The target was a protein from Actinobaculum suis assigned to the GNAT family of acetyltransferases, enzymes that transfer an acetyl group from acetyl-CoA to a substrate; the sequence used may be one domain of it. The binder was a nanobody, a single antibody domain that contacts its target mainly through three loops, CDR1 to CDR3. The structures and the binding outcomes below were all computed from modelled complexes, and none was measured. Both chains were numbered sequentially from the first residue shown, not by an antibody numbering scheme.

Target sequence: MPNNSNGITVVPYHPRYKKDFQELNKAWITEMFTMEPQDYVDLENFENLLDQGGQIFFALDAAPAPASANEAAPAPANGVSTVHAATTGTGTAEIPGTVLACCMIAPMADGDWEIMKFAARGMASGRGAGSACLQACLDYARDCRVDRVINVSNRKCAAAIHIYRKFGFEEIPVDKEKFPFERGDIAFELQL

Starting nanobody sequence: QVQLQESGGGLVQPGGSLRLSCAASGRTDGTVGASWFRQAPGKEREFVATANVKVGSSFYADSVQGRFTVSRDNAKNTVYLQMNSLKPEDTAVYYCAIARLTYSLRIKIYWGQGTQVTVSS

Structure prediction before any mutation:
């Protein structure tokens, strides 16, 4: 796992990130669209796709997460460190960073794999966090000997579309039977 | 294929309680989740609650959090929605849905026919 060129660390799924995955995706969906029944089902039941060989990657801010974000504890005196400097095991503890982005990839029965639930915090989009997650998904697919990756998106998602095109994805017709989301109006493929 | 039958709807006074049941039959292998949605007259169908069969977690719409509880009886292939502290705004047709991981390796939703809940003085 490369540590970072922009202060970003990419990690695979762990149950500790389930809430982050759900919240990051709910945020862009509700800002730009309305949650579809499939969204609720996917966000609550995605572990079943992981069991089938899928994966989710998360981009973490390598800087320590602010201690006060999750705490009601009294403010410490001035000059006192507020960072979680807890020790793990026998040495210096790694403090979990803020989750900046996530991206899921999962197999389909026809041998294609699908990029889905690609989300990033707005301020993190200029730091390459989303691109780092997408790259990790594609590296994972290559390790799994995948030939083709598909994504279905919406034309309103300009930032994501820009990233797909930068990575060499090419536009293809949307297959509405294979990809049932009503908001899906543009599709992409990448040959690996 | 999958058949879902809701029951337990009816008329109840504000502040009252109802328990909805959803019995699943037919092809239920691969079920990974169970959900409740509702649709009031003139409104879009909206999410109420979902339960993950595998890990046992649940998720609720903000409007029902703390008042509604989704649960499941695996032996009977039945999903329940316990609705407490009911409000007139909860009046709707309630739909059961199950999510199955199918041979396509995607989660597909199957819908019941709905049961009416009316909260009224």
């Amino acid at each position: 796992m490369p540590n970072n060129s922009n202060g970003i660390t990419v990690v695979p799924y762990h149950p500790r990130y389930k809430k982050d995955f759900q919240e990051l995706n709910k945020a862009w969906i509700t800002e730009m669209f309305t949650m579809e029944p499939q969204d609720y089902v996917d966000l609550e039941n995605f572990e079943n796709l992981l069991d089938q060989g899928g994966q989710i990657f998360f981009a973490l801010d390598a800087a320590p997460a602010p201690a006060s974000a999750n705490e009601a504890a009294p403010a410490p005196a001035n000059g006192v460190s507020t960072v979680h400097a807890a020790t793990t095991g026998t040495g210096t503890a790694e403090i979990p960073g803020t989750v900046l982005a996530c991206c899921m990839i999962a197999p389909m029965a026809d041998g294609d794999w699908e990029i889905m639930k690609f989300a990033a915090r707005g301020m993190a989009s200029g730091r390459g966090a989303g691109s780092a997650c997408l790259q990790a998904c594609l590296d994972y697919a290559r390790d799994c000997r995948v030939d083709r990756v598909i994504n279905v998106s919406n034309r309103k998602c300009a930032a994501a579309i820009h990233i797909y095109r930068k990575f060499g994805f090419e536009e293809i017709p949307v297959d509405k039977e294979k990809f049932p989301f009503e908001r899906g109006d543009i599709a992409f493929e990448l040959q690996l | 294929q999958v058949q879902l039958q809701e029951s337990g709807g009816g008329l109840v006074q504000p502040g009252g309680s109802l328990r909805l049941s959803c019995a699943a039959s037919g092809r239920t292998d691969g079920t990974v989740g169970a959900s409740w949605f509702r649709q009031a007259p003139g409104k879009e169908r909206e999410f109420v609650a979902t339960a993950n069969v595998k890990v046992g977690s649940s998720f609720y719409a903000d409007s029902v959090q703390g008042r509604f509880t989704v649960s499941r009886d695996n032996a009977k292939n039945t999903v329940y929605l316990q609705m407490n502290s009911l409000k007139p705004e909860d009046t709707a047709v309630y739909y059961c849905a199950i999510a199955r991981l199918t041979y396509s390796l995607r989660i597909k939703i199957y819908w019941g026919q709905g049961t009416q809940v009316t909260v009224s003085s």

The site on the target was largely helical and rich in acidic and amide side chains: Asp42, Glu44, Asn45, Glu47, Asn48, Asp51 and Gln52. Pro37, Tyr40 and Val41 formed a more hydrophobic patch beside them, and Lys18 and Lys26 added positive charge. A strand (Pro107 to Ala109, with Glu114) and loops around Asp110 and from Lys178 to Phe181 completed the surface. In the starting model, the nanobody's CDR1 and CDR2 lay over the acidic helix, with Lys54 in a salt bridge to the target's Asp51. CDR3 reached the strand, where Arg106 paired with the target's Glu114. Framework residues Phe37, Phe47 and Trp111 covered the target's Pro37 and Tyr40. This starting design served as the first template.

The first variant carried two replacements, Val55 to Arg in CDR2 and Ile109 to Leu in CDR3. Computed binding went up, and both were kept in the template. Val55 had made only marginal contact with the target's Lys18 and Glu47, whereas Arg55 packed against Glu47 and formed a salt bridge with Asp51. Leu109 still sat against the target's Pro37 and Val41 but no longer against Gln38. Some CDR3 packing on Val41 and Met108 was lost. The gain probably owed something to a positive charge facing an acidic helix, though the two replacements were not separated.

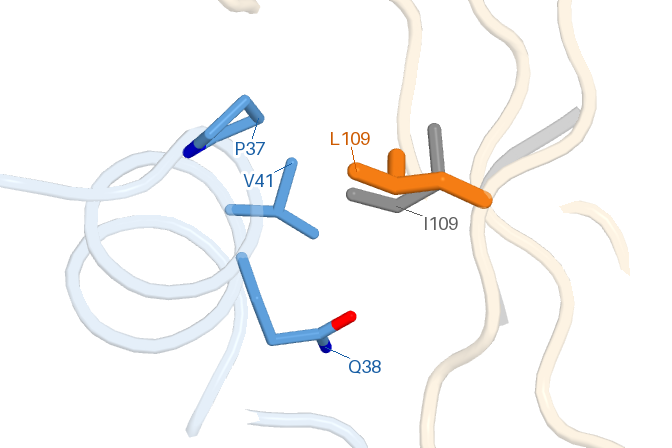
Ile109 to Leu in the nanobody, near the target's Pro37, Gln38 and Val41; the old side chain is gray, the new one orange and the target's residues blue. In every panel, a dashed line is a polar contact in that particular model; the text goes by what most predictions agree on, which may be fewer bonds.

The next variant combined Thr50 to Ser and Ser57 to Tyr, both in CDR2. Computed binding went down by a large margin, and the template stood. Thr50 had packed on the target's Glu44; Ser50 hydrogen-bonded to it instead. Ser57 had hydrogen-bonded to the target's Lys18 and Glu44, while Tyr57 only grazed Lys18. The much bulkier Tyr may have fitted poorly where a small hydroxyl side chain had bonded, but the share of each replacement was unknown.

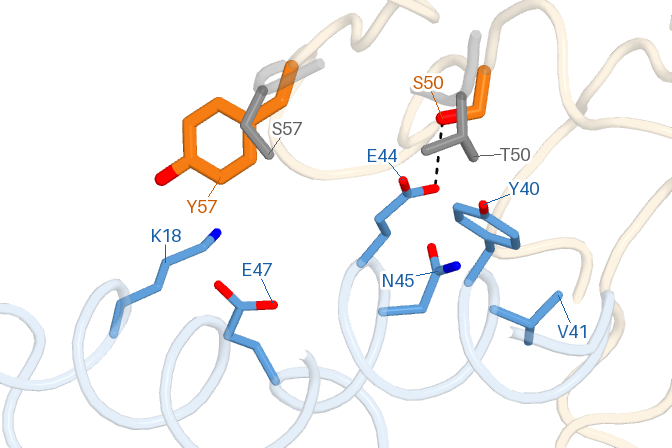
Thr50 to Ser and Ser57 to Tyr in the nanobody, near the target's Lys18, Tyr40, Val41, Glu44, Asn45 and Glu47.

Gly33 to Val in CDR1 was then paired with Asn52 to Leu in CDR2. Computed binding fell heavily, so neither was kept. In the template, Gly33 came only marginally near the target's Asn45, while the side chain of Asn52 hydrogen-bonded to the backbone of Glu44 and packed on Asn45. The variant could not be placed with confidence, which left no new contacts to compare. Leu cannot hydrogen-bond through its side chain, a likely handicap at position 52.

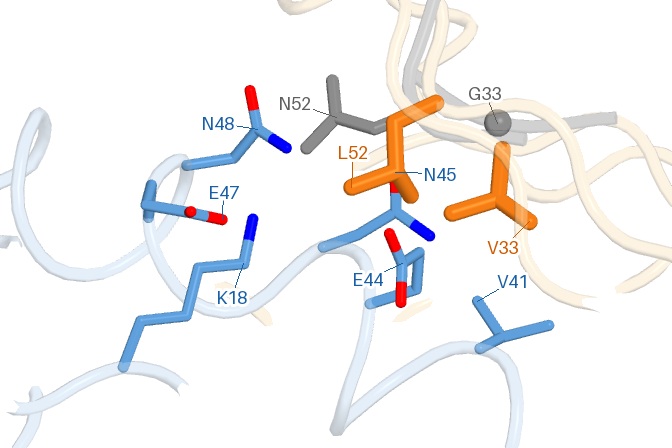
Asn52 to Leu and Gly33 to Val, laid onto the earlier design's pose, near the target's Lys18, Val41, Glu44, Asn45, Glu47 and Asn48.

Val32 to Leu in CDR1 and Ser58 to His in CDR2 made up the following variant. It sent computed binding down sharply, and the template was unchanged. Val32 had packed on the target's Asn48, and Ser58 had hydrogen-bonded to Glu44 through its own backbone. No reliable placement was modelled for the variant. Since Leu is also hydrophobic and the Ser58 bond did not use the side chain, the contacts did not explain the drop.

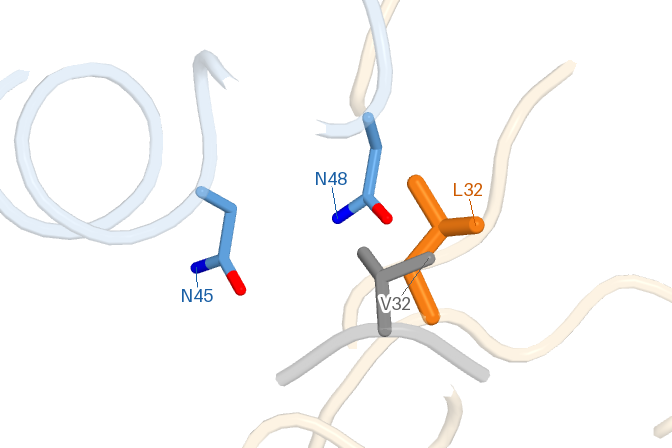
Val32 to Leu in the nanobody, near the target's Asn45 and Asn48.

Another pair was Gly33 to Lys in CDR1 and Ser57 to Leu in CDR2. Computed binding dropped a long way, and the template was retained. Gly33 had been a marginal neighbor of the target's Asn45; Ser57 had bonded to Lys18 and Glu44. The model gave no trustworthy pose. Leu57 could not have replaced those hydrogen bonds, which may have contributed, but the effect of Lys33 could not be told apart.

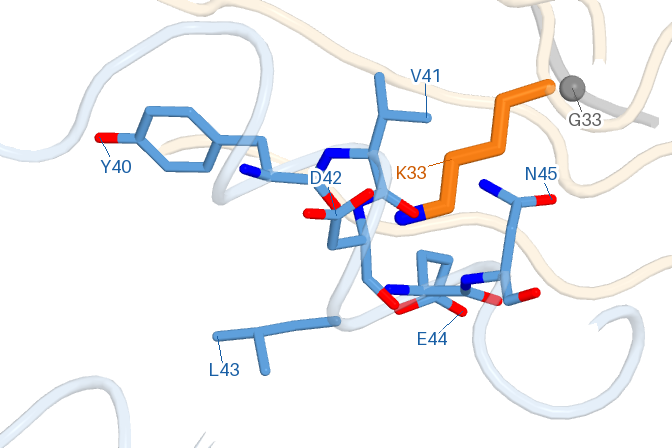
Gly33 to Lys, laid onto the earlier design's pose, near the target's Tyr40, Val41, Asp42, Leu43, Glu44 and Asn45.

Ser58 to Asn in CDR2 was tried with Arg106 to Met in CDR3. The outcome was a large fall in computed binding, and neither replacement entered the template. Ser58 had supplied its backbone bond to the target's Glu44, and Arg106 its salt bridge to Glu114. Again the binder's position was uncertain. Met carries no charge and could not have kept that salt bridge, a plausible part of the loss.

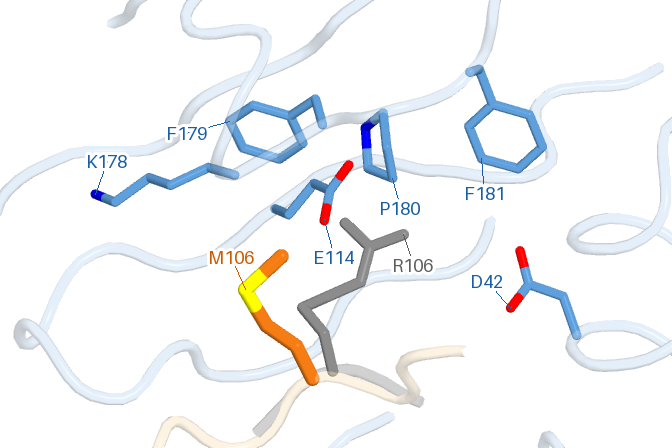
Arg106 to Met in the nanobody, near the target's Asp42, Glu114, Lys178, Phe179, Pro180 and Phe181.

The next variant joined Val32 to Phe in CDR1 with Ser104 to Gly in CDR3. Computed binding went up, and both replacements joined the template. Val32 had packed on the target's Asn48 alone; Phe32 covered Asn45 as well. Ser104 had shared a backbone-to-backbone hydrogen bond with Ala109, whereas Gly104 only skimmed Met108 and Ala109. The larger surface of Phe may have outweighed that lost bond, although the pair was tested only together.

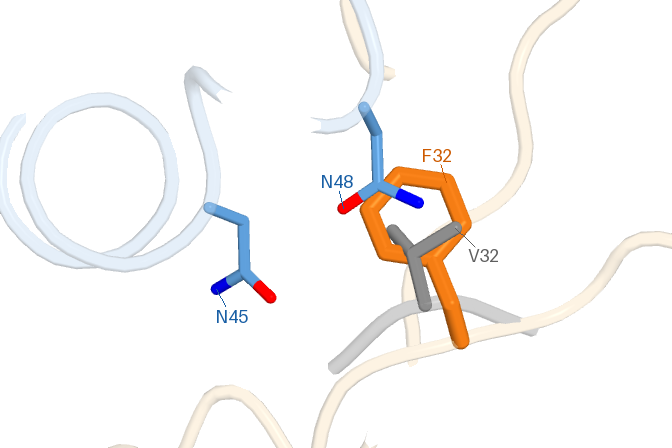
Val32 to Phe in the nanobody, near the target's Asn45 and Asn48.

Thr31 to Ile in CDR1 and Ser57 to Thr in CDR2 came next. Computed binding went down greatly, and the template held. Position 31 had no steady target contact before or after. Ser57 had bonded to the target's Lys18 and Glu44, and Thr57 kept neither bond. Nearby, Ser58 lost its backbone bond to Glu44, and Asn52 gave up its packing on Glu44 and its bond to Glu47 while gaining a bond to Asn45. Thr also has a hydroxyl, so side-chain chemistry alone did not account for the loss.

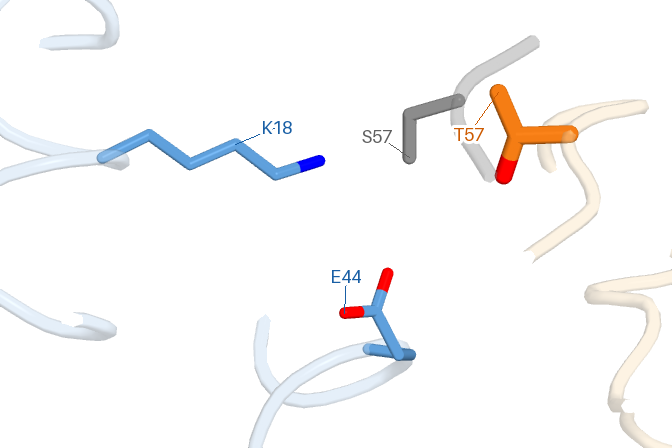
Ser57 to Thr in the nanobody, near the target's Lys18 and Glu44.

A further variant held Arg55 to Asn in CDR2 and Leu101 to Lys in CDR3. Computed binding suffered a large decrease, and the template was not altered. Arg55 had packed on the target's Glu47 and paired with Asp51, while Leu101 had packed on Gln52. No dependable pose emerged. The uncharged Asn could not have maintained the salt bridge, which probably hurt, but the contribution of Lys101 remained unresolved.

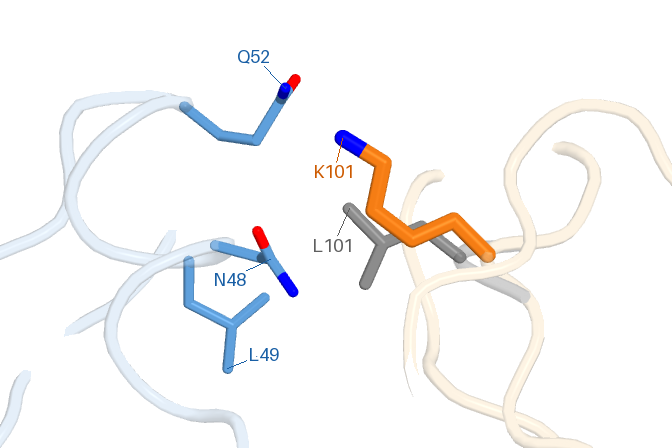
Leu101 to Lys in the nanobody, near the target's Asn48, Leu49 and Gln52.

Four replacements were then combined: Phe32 to Gln and Ser35 to Met in CDR1, Ser58 to Arg in CDR2, and Ile107 to Leu in CDR3. Computed binding went far down, and none was adopted. Gln32 bonded to and packed on the target's Asn48 but lost Asn45. Met35 gained packing on Tyr40 and Val41, where Ser35 had made only slight contact. Arg58 lost the backbone bond to Glu44. Leu107 kept its backbone bond to Gln38 but packed on Val41 rather than Asn45. Polar Gln may have been a weaker packing partner than Phe, yet with four changes no single cause could be named.

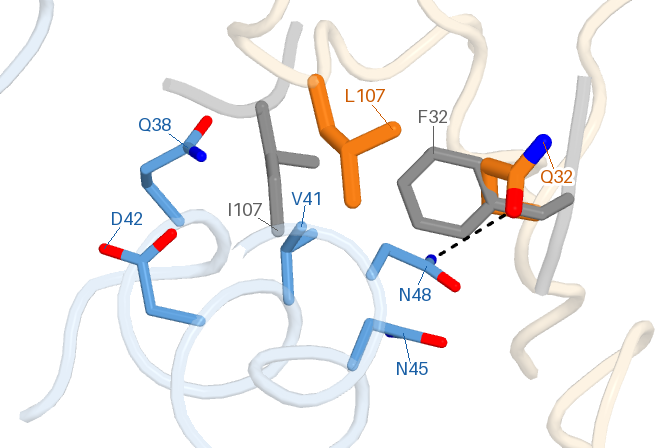
Ile107 to Leu and Phe32 to Gln in the nanobody, near the target's Gln38, Val41, Asp42, Asn45 and Asn48.

Phe32 to Tyr in CDR1 accompanied Leu101 to Ile in CDR3. Computed binding was much reduced, and the template remained as before. Tyr32 packed on the target's Asn45 and Asn48 just as Phe32 had, and Ile101 added Asn48 to the existing contact with Gln52. Asn52, however, gave up its contacts with Glu44 and Glu47 and gained a bond to Asn48. The direct contacts at the replaced positions did not explain so large a fall.

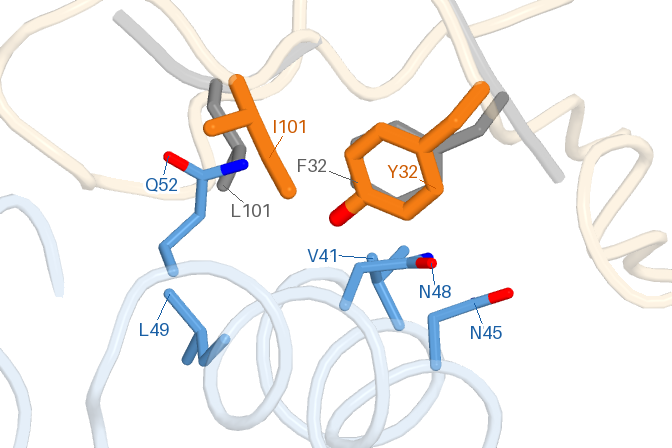
Leu101 to Ile and Phe32 to Tyr in the nanobody, near the target's Val41, Asn45, Asn48, Leu49 and Gln52.

Ser57 to His in CDR2 was joined by Gly104 to Leu in CDR3. This variant lost computed binding by a wide margin and left the template untouched. Ser57 had bonded to the target's Lys18 and Glu44; Gly104 had lain lightly against Met108 and Ala109. The variant's pose was not confident. Leu is far larger than Gly and may have crowded the strand, but His57 could equally have been responsible.

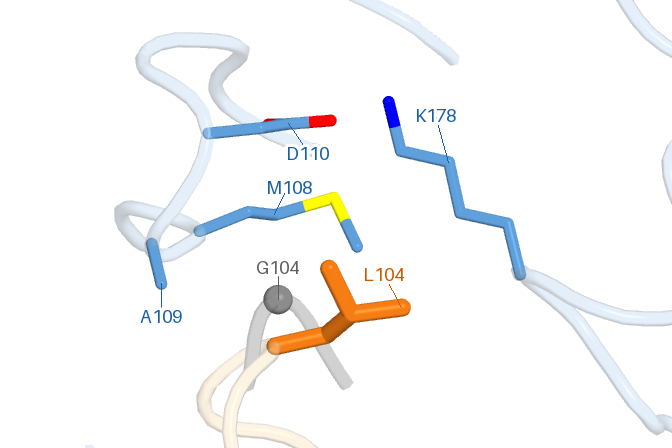
Gly104 to Leu in the nanobody, near the target's Met108, Ala109, Asp110 and Lys178.

The next set was Phe32 to Thr in CDR1, Phe59 to Tyr in CDR2, and Gly104 to Asp and Ile107 to Arg in CDR3. Computed binding went down substantially, and the set was dropped. Thr32 kept the target's Asn48 but not Asn45. Tyr59 moved from Lys26 and Tyr40 to Glu44, and Asp104 barely met Ala109. Arg107 gained a salt bridge with Glu114, packing on Leu49 and a backbone-to-backbone bond with Lys178, but gave up its backbone bond to Gln38 and packing on Asn45. Ser57 also lost both its bonds. The new charge pairing evidently did not compensate for the combined changes.

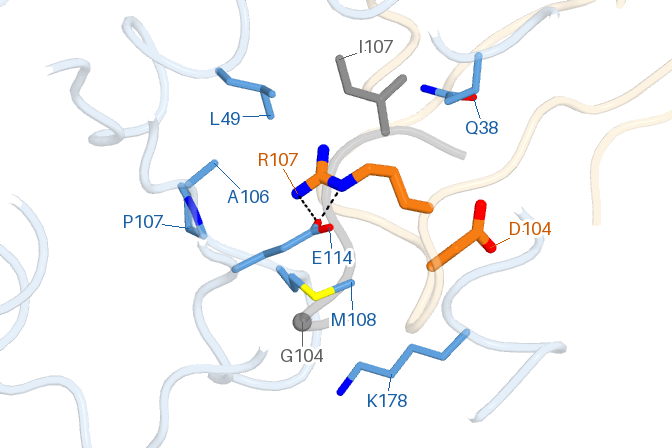
Ile107 to Arg and Gly104 to Asp, with the old binder laid onto the new pose, near the target's Gln38, Leu49, Ala106, Pro107, Met108, Glu114 and Lys178.

Two CDR3 replacements followed, Leu101 to Thr and Leu109 to Phe. Computed binding sank by a large amount, and the template kept both Leu residues. Leu101 had packed on the target's Gln52, and Leu109 on Pro37, Gln38 and Val41. No confident arrangement was found for the variant. Thr is smaller and more polar than Leu, which may have weakened packing at 101; whether the bulkier Phe109 also did harm was not shown.

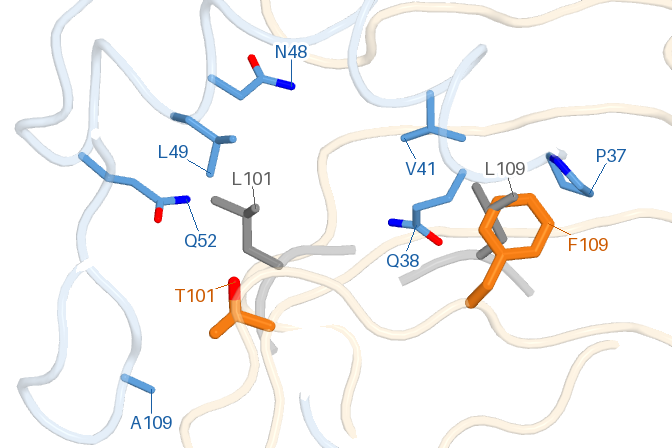
Leu109 to Phe and Leu101 to Thr in the nanobody, near the target's Pro37, Gln38, Val41, Asn48, Leu49, Gln52 and Ala109.

Another variant brought together Phe32 to Ile in CDR1, Val53 to Leu and Ser57 to Thr in CDR2, and Tyr103 to Pro in CDR3. Computed binding went up, and all four were carried into the template. Ile32 packed on the target's Asn45 and Asn48, as Phe32 had. Position 53 had no steady contact in either model. Thr57 kept the bond to Glu44 but not the one to Lys18, and Pro103 shifted from a faint touch on Ala109 to one on Gln52. Elsewhere, Asn52 gained a bond to Asn48, Leu101 packed on Asn48, and the backbone of Gly104 bonded to Gln52. These added contacts may have supported the gain, which could not be assigned to any one replacement.

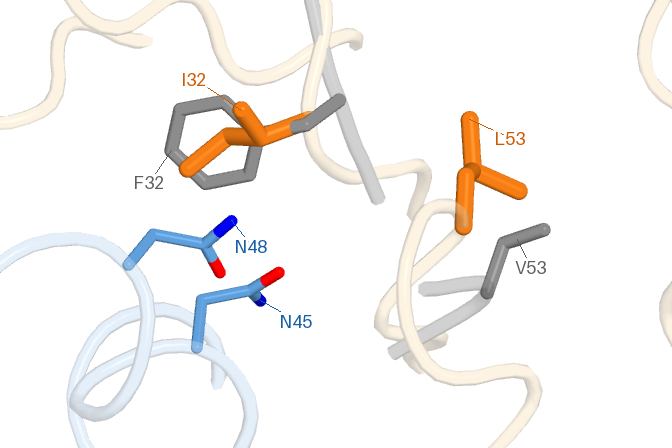
Phe32 to Ile and Val53 to Leu in the nanobody, near the target's Asn45 and Asn48.

That variant was the best design overall. It differed from the start by Val32 to Ile, Val53 to Leu, Val55 to Arg, Ser57 to Thr, Tyr103 to Pro, Ser104 to Gly and Ile109 to Leu, and its computed binding was far above that of the starting design.

Final nanobody sequence: QVQLQESGGGLVQPGGSLRLSCAASGRTDGTIGASWFRQAPGKEREFVATANLKRGTSFYADSVQGRFTVSRDNAKNTVYLQMNSLKPEDTAVYYCAIARLTPGLRIKLYWGQGTQVTVSS

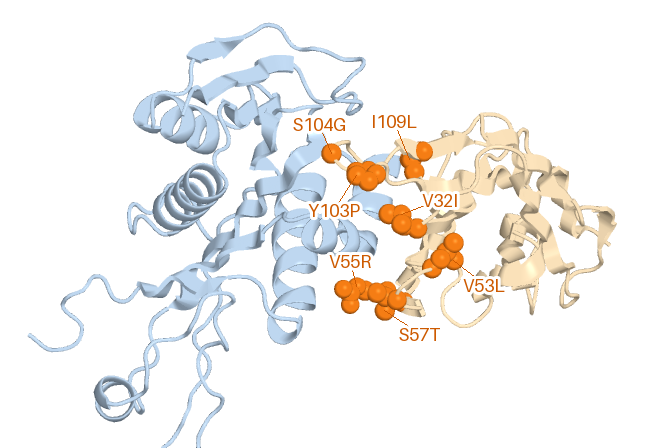
The whole final complex, with the target pale blue, the nanobody pale orange and the side chains that differ from the start shown as orange spheres.

Taken together, the predictions favored a binder that met the target's acidic helix with positive charge and small polar groups. Lys54 and Arg55 both paired with the target's Asp51, and the variant that removed Arg55 fared badly. Asn52 and a small hydroxyl residue at 57 suited the stretch from Glu44 to Asn48; Tyr, Leu and His at 57 appeared only in losing variants, while Thr appeared in one that lost and one that gained. Position 32 favored Phe or Ile, but hydrophobicity was not sufficient, since Leu had failed there in company with another change. Every replacement of Ser58 accompanied a large loss.

In CDR3, the predictions favored Leu at 101 and 109, Ile at 107 and Gly at 104, along with Arg106 to pair with the target's Glu114. Phe37, Phe47 and Trp111 covered the target's Pro37 and Tyr40 in both the starting and final models and were never varied. The patterns to avoid were loss of charge at 55 or 106, loss of the amide at 52, and bulk at 33 or 104. Each of these cautions stayed provisional, because every replacement had been tested alongside at least one other.